# Nanobody mutations at the surface of YfcL

Target, the YfcL protein from Gallaecimonas: MAYQQFLDNIQTQLDDLVVTGSDDDLFASGYLQGHVSLSAGQYELEETEPQVAELKVRVKASLNKAIEAGELNPQDQALVVGLWERVSQ

Starting nanobody (VHH): QVQLVESGGGLVQPRGSLRLSCAASGFTLPPIKMSWYRQAPGKEREMVSTILSRSGSTNYSDSVKGRFTISRDNAKNTVYLHMNSLKPEDTAVYYCNAFGLGLYPWGQGTQVTVSS

Numbering is sequential along each chain, with no antibody scheme applied. All structures and changes in binding below come from computation, and none has been measured.

The site combines a largely helical face of the target with a loop at G70 to N73. From the binder's CDR1, I32 rests on target F27, G30 and Y31, and K33 forms a salt bridge with target E71. In CDR2, L52 also meets target F27, R54 pairs with target D24 and D76 and hydrogen bonds to the D23 backbone, and N59 hydrogen bonds to the target A69 backbone. In CDR3, F99 covers target G34 and H35, while L101 lies against target V18 and G30, sharing a backbone hydrogen bond with the latter.

Each candidate mutates the current lead, initially the starting nanobody, and is compared with it.

Candidate 1. S57H, in CDR2, scores below the starting design. The original serine only grazes target E71. Histidine offers a larger ring that can both pack and hydrogen bond, but the model finds no reliable placement for this complex, so there are no new contacts to explain the decline.

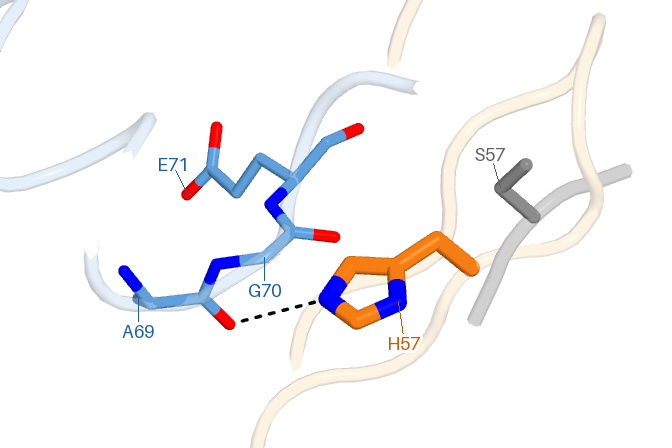
S57H near target A69, G70 and E71, with the old side chain in gray, the new one in orange and target residues in blue. These views use one predicted model apiece and draw its polar contacts as dashes; some don't hold up in repeat predictions, and the text doesn't count them.

Candidate 2. S57T/F99L/Y104S is predicted to bind more weakly. Binder F99 covers target G34 and H35, whereas S57 is marginal and Y104, in CDR3, has no lasting contact. The mutant's binding geometry is uncertain. Losing the flat ring at 99 is a plausible cost, but the three mutations cannot be separated.

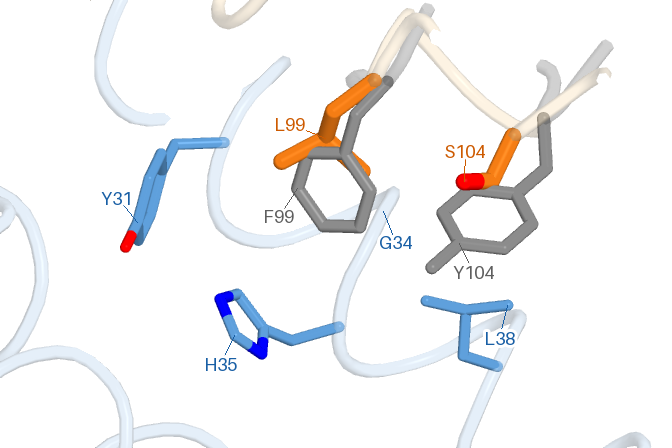
The F99L/Y104S mutations with target Y31, G34, H35 and L38.

Candidate 3. S53G is predicted to be damaging. This CDR2 serine has no steady hold on the target, and the glycine variant cannot be placed with confidence, so contacts offer no explanation. Glycine may loosen the backbone between binder L52 and R54, both of which engage the target.

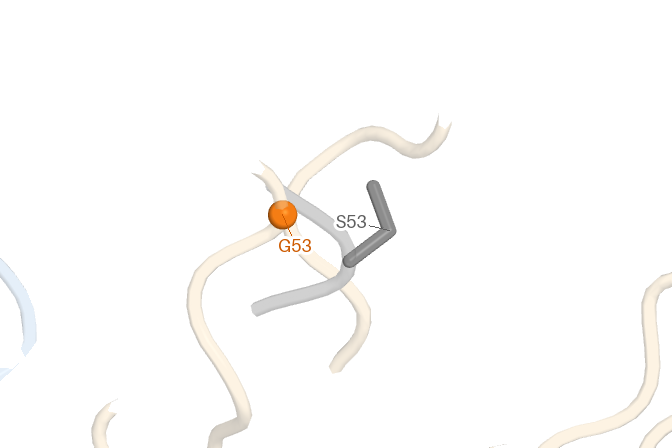
S53G, with no target residue close enough to be drawn.

Candidate 4. With I32R in CDR1, the nanobody is less likely to bind, by the model. Isoleucine sits on the patch formed by target F27, G30 and Y31, and arginine yields no dependable pose. A long, charged side chain probably fits poorly on this largely nonpolar surface. The starting design remains the current lead.

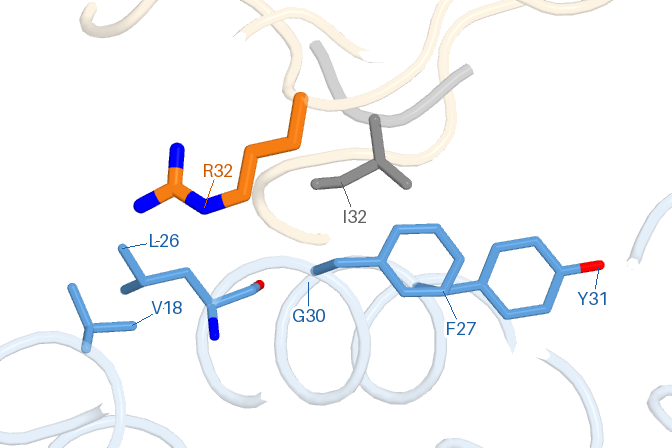
I32R beside target V18, L26, F27, G30 and Y31.

Candidate 5. L101F, in CDR3, scores far above the starting design. Phenylalanine keeps leucine's packing on target V18 and G30 and the backbone hydrogen bond to G30, and it also reaches target L26. The broader ring likely fills this hydrophobic patch more completely. Elsewhere, binder L52 shifts from target F27 to E71, and binder N59 loses its bond to target A69. L101F is carried into the current lead.

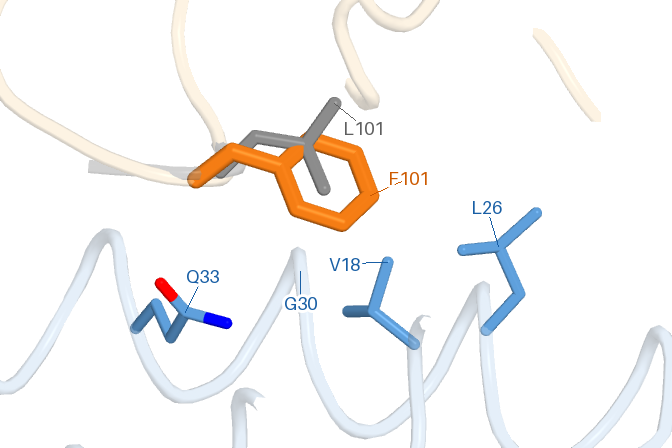
L101F among target V18, L26, G30 and Q33.

Candidate 6. S57H, now on the F101 background, is predicted to bind more tightly. Where serine merely brushed target E71, histidine hydrogen bonds to the target G70 backbone and lies against E71 and L72. Binder L52 leaves target E71 for F27 and L72, and binder N59 regains target A69, although R54 loses its bond to target D23.

The same mutation scored below its parent in candidate 1, and the two backgrounds differ only by L101F. Perhaps histidine can exploit the target loop only once CDR3 is well anchored. S57H joins the current lead.

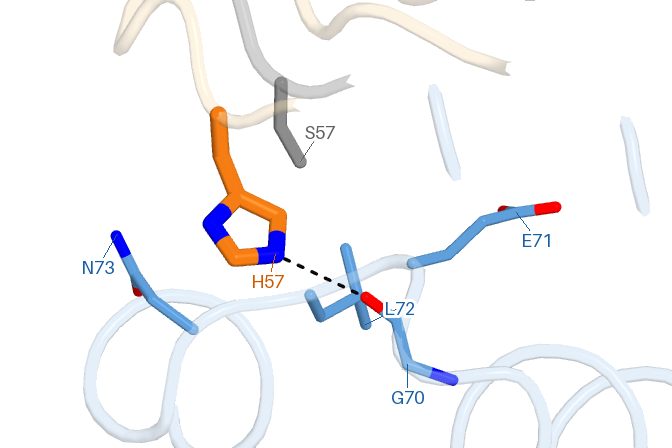
S57H alongside target G70, E71, L72 and N73.

Candidate 7. I32F is predicted to be severely damaging. Isoleucine's seat on target F27, G30 and Y31 gives way to a complex the model cannot settle. Phenylalanine is nonpolar too, so hydrophobicity alone is not enough here. Together with I32R, this suggests that there is little room for a large side chain.

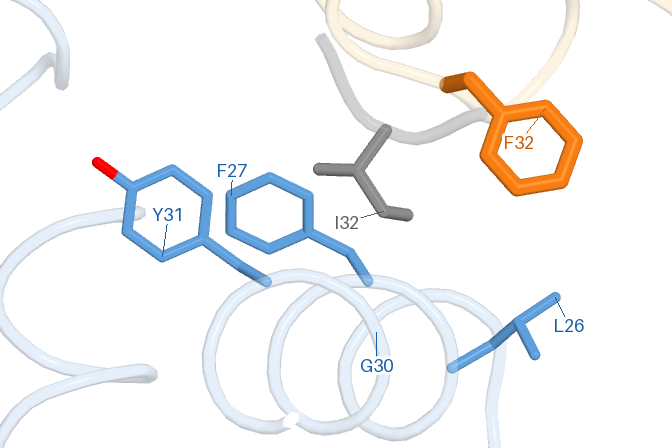
I32F, laid onto the earlier design's pose, with target L26, F27, G30 and Y31.

Candidate 8. G102L, in CDR3, scores below the current lead. Glycine lies just within reach of target G34 and S37, but leucine finds no stable partner, and binder L52 loses target L72. The added hydrophobic surface apparently buys no packing, though these small contact changes do not clearly account for the drop.

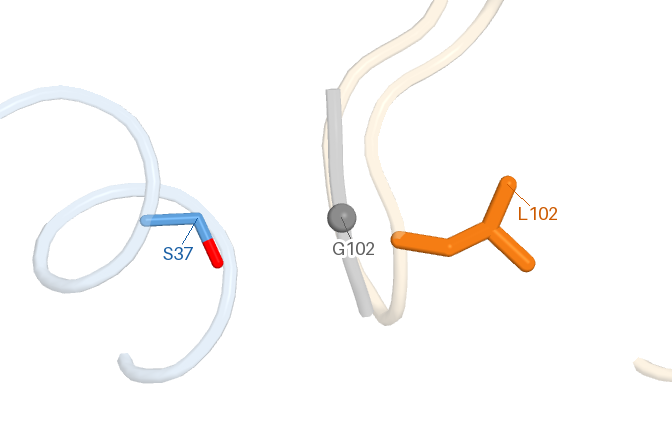
G102L near target S37.

Candidate 9. I32V/L52I/S53L is predicted to be advantageous. Binder V32 keeps the contacts with target F27, G30 and Y31, and I52 keeps those with target F27 and L72. L53, like the serine before it, stays off the target. With the partners unchanged, a subtler fit or better-supported loops could be responsible, but no single mutation can be credited. All three pass into the current lead.

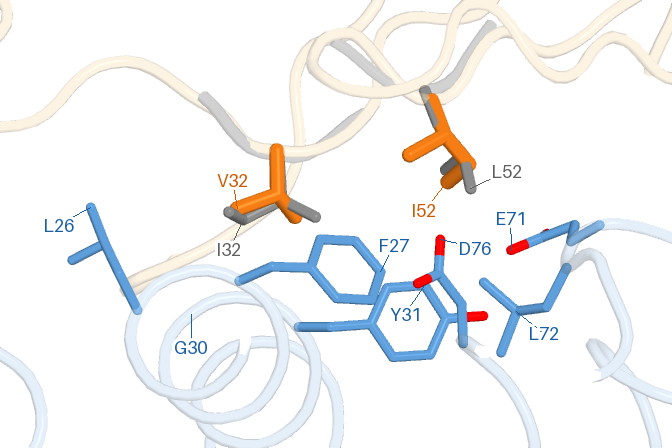
L52I/I32V with target L26, F27, G30, Y31, E71, L72 and D76.

Candidate 10. G102E scores level with the current lead. Glutamate gives up glycine's faint touch on target G34 and S37 and has no steady partner. Binder I52 gains target Y31, F99 gains target L38, and G100 forms a backbone hydrogen bond with target G34. Against that, binder F101 loses its backbone bond to target G30, and L103 comes off target S37 and L38. The exchanges may roughly cancel, and glycine stays.

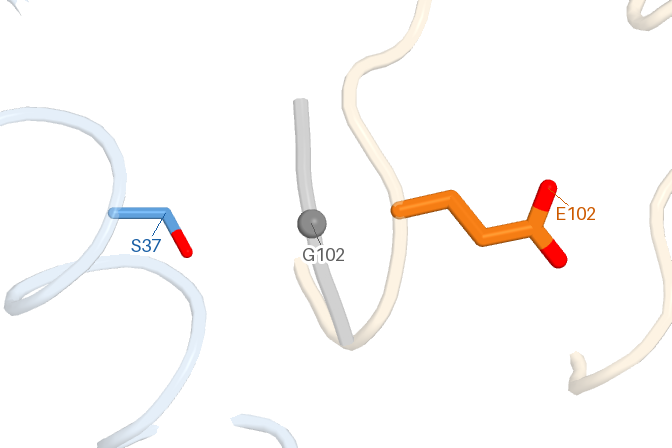
G102E near target S37.

Candidate 11. L29M, in CDR1, is predicted to be tolerated, with no clear gain. Leucine packs against target V18, while the more flexible methionine only skims V18 and L26. Binder R54 also loses its packing against target D24. The model seems fairly insensitive to this exchange of similar-sized nonpolar residues, and L29 is retained.

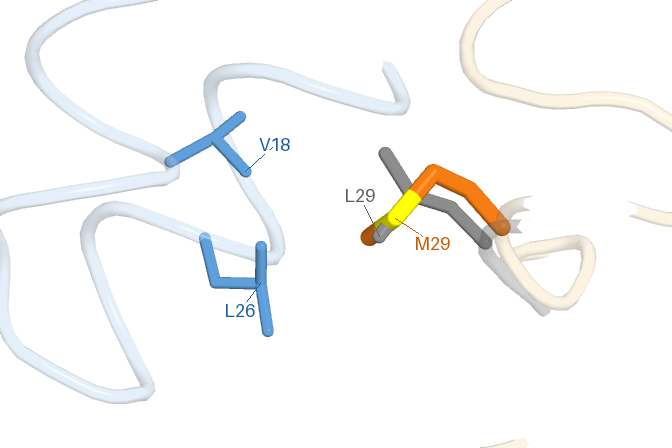
L29M beside target V18 and L26.

Candidate 12. F101D makes binding less likely, by the model. Phenylalanine's packing on target V18, L26 and G30 disappears, along with the backbone hydrogen bond, and aspartate makes no lasting contact. Binder L103 loses target L38, while I52 picks up target Y31. A short, charged group is costly to bury and covers little, which fits the order here: phenylalanine scores above both leucine and aspartate, as expected for a hydrophobic patch.

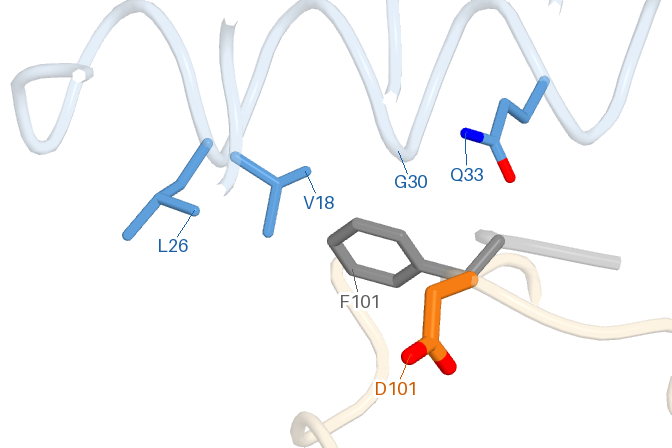
F101D among target V18, L26, G30 and Q33.

Candidate 13. G102Q leaves predicted binding about the same. Like leucine and glutamate, glutamine turns glycine's slight contact with target G34 and S37 into no steady contact. Binder F99 gains target L38 and F101 gains target S29, but F101 loses its backbone bond and L103 loses target S37. Position 102 probably faces solvent, where polar side chains would be more at ease than leucine. The current lead is unchanged.

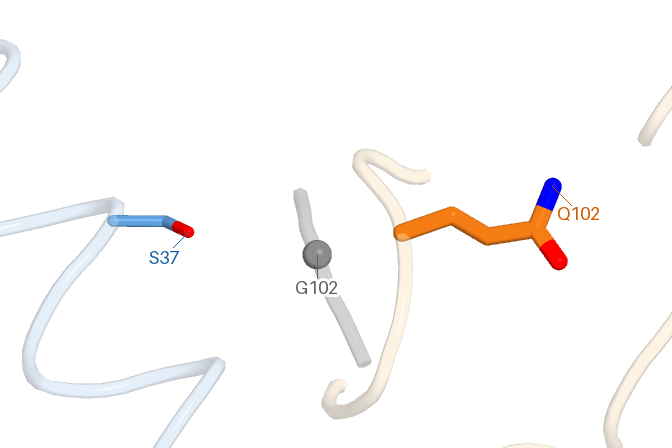
G102Q near target S37.

Candidate 14. G100F, in CDR3, is predicted to weaken binding. Glycine just touches target G30, whereas the ring finds nothing to rest on. Binder F99 loses target Y31, F101 loses its backbone bond to target G30, and R54 loses packing on target D24. New contacts appear from binder G102 and Y104 to target S37, and from I52 to target Y31, without making up the difference. Glycine may allow the loop shape that seats both neighbouring phenylalanines.

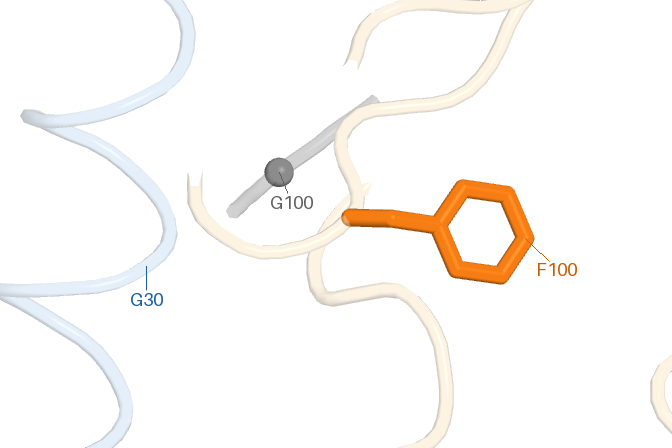
G100F near target G30.

Candidate 15. I52K/N59Y/F99Y scores far below the current lead. Beforehand, binder I52 packs against target F27 and L72, N59 bonds to the target A69 backbone and rests on G70, and F99 covers target Y31, G34 and H35. Afterwards no trustworthy pose emerges. A charge at a nonpolar contact, a bulky ring replacing a small amide, and an added hydroxyl could each contribute, but their shares are unknown.

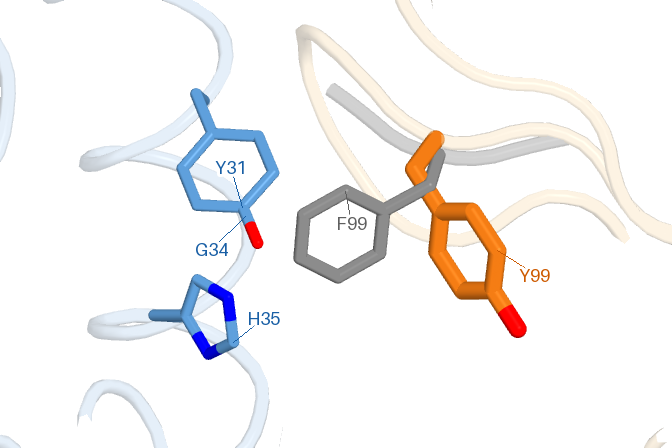
F99Y, laid onto the earlier design's pose, with target Y31, G34 and H35.

Candidate 16. V32P is predicted to be neutral. Proline occupies the same patch as valine, on target F27, G30 and Y31, although binder L103 loses target S37 and L38. Its compact, nonpolar ring is consistent with a position that accommodates isoleucine and valine but disfavors arginine and phenylalanine. V32 is kept.

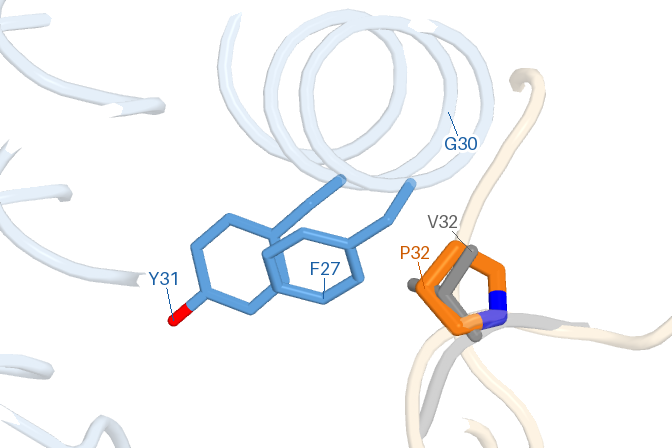
V32P against target F27, G30 and Y31.

The best design overall is candidate 9, which carries I32V/L52I/S53L/S57H/L101F. It scores far above the starting nanobody, and its interface is predicted with confidence.

Final sequence: QVQLVESGGGLVQPRGSLRLSCAASGFTLPPVKMSWYRQAPGKEREMVSTIILRSGHTNYSDSVKGRFTISRDNAKNTVYLHMNSLKPEDTAVYYCNAFGFGLYPWGQGTQVTVSS

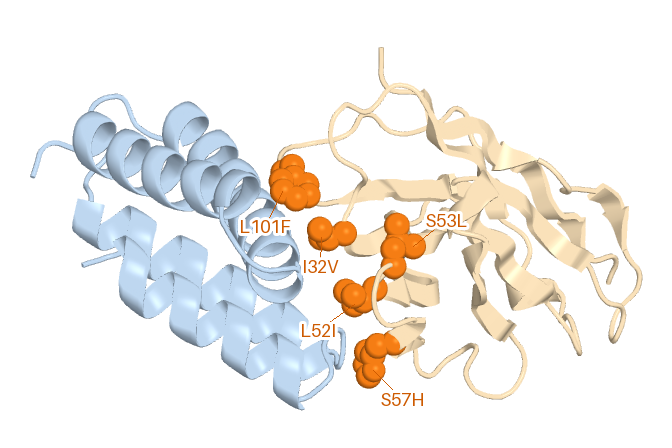
The whole final complex, with the target in pale blue, the binder in pale orange and side chains that differ from the start as orange spheres.

On the target's helical face, the predictions favor nonpolar side chains matched to the available space. The clearest preference is for phenylalanine at binder 101, spanning target V18, L26 and G30. Binder 32 suits a compact residue, such as valine, isoleucine or proline, against target F27, G30 and Y31. An aliphatic residue at binder 52 bridges target F27 and L72, and F99 covers target Y31, G34 and H35, though both positions were changed only in combinations. Binder L29 and L103 add contacts with target V18 and with S37 and L38, respectively.

Around that core, the modelled interface uses polar partners. Histidine at binder 57 is favored at the target G70 backbone when F101 is present, and N59 bonds to the target A69 backbone. Salt bridges join binder K33 to target E71 and binder R54 to target D24 and D76, although neither binder residue was varied.

The predictions argue against charge at binder 32 or 101, a large ring at 32 or 100, glycine at 53 and leucine at 102. They favor keeping G100, accept glycine or a polar residue at 102, and reward added bulk where it reaches a matching target surface.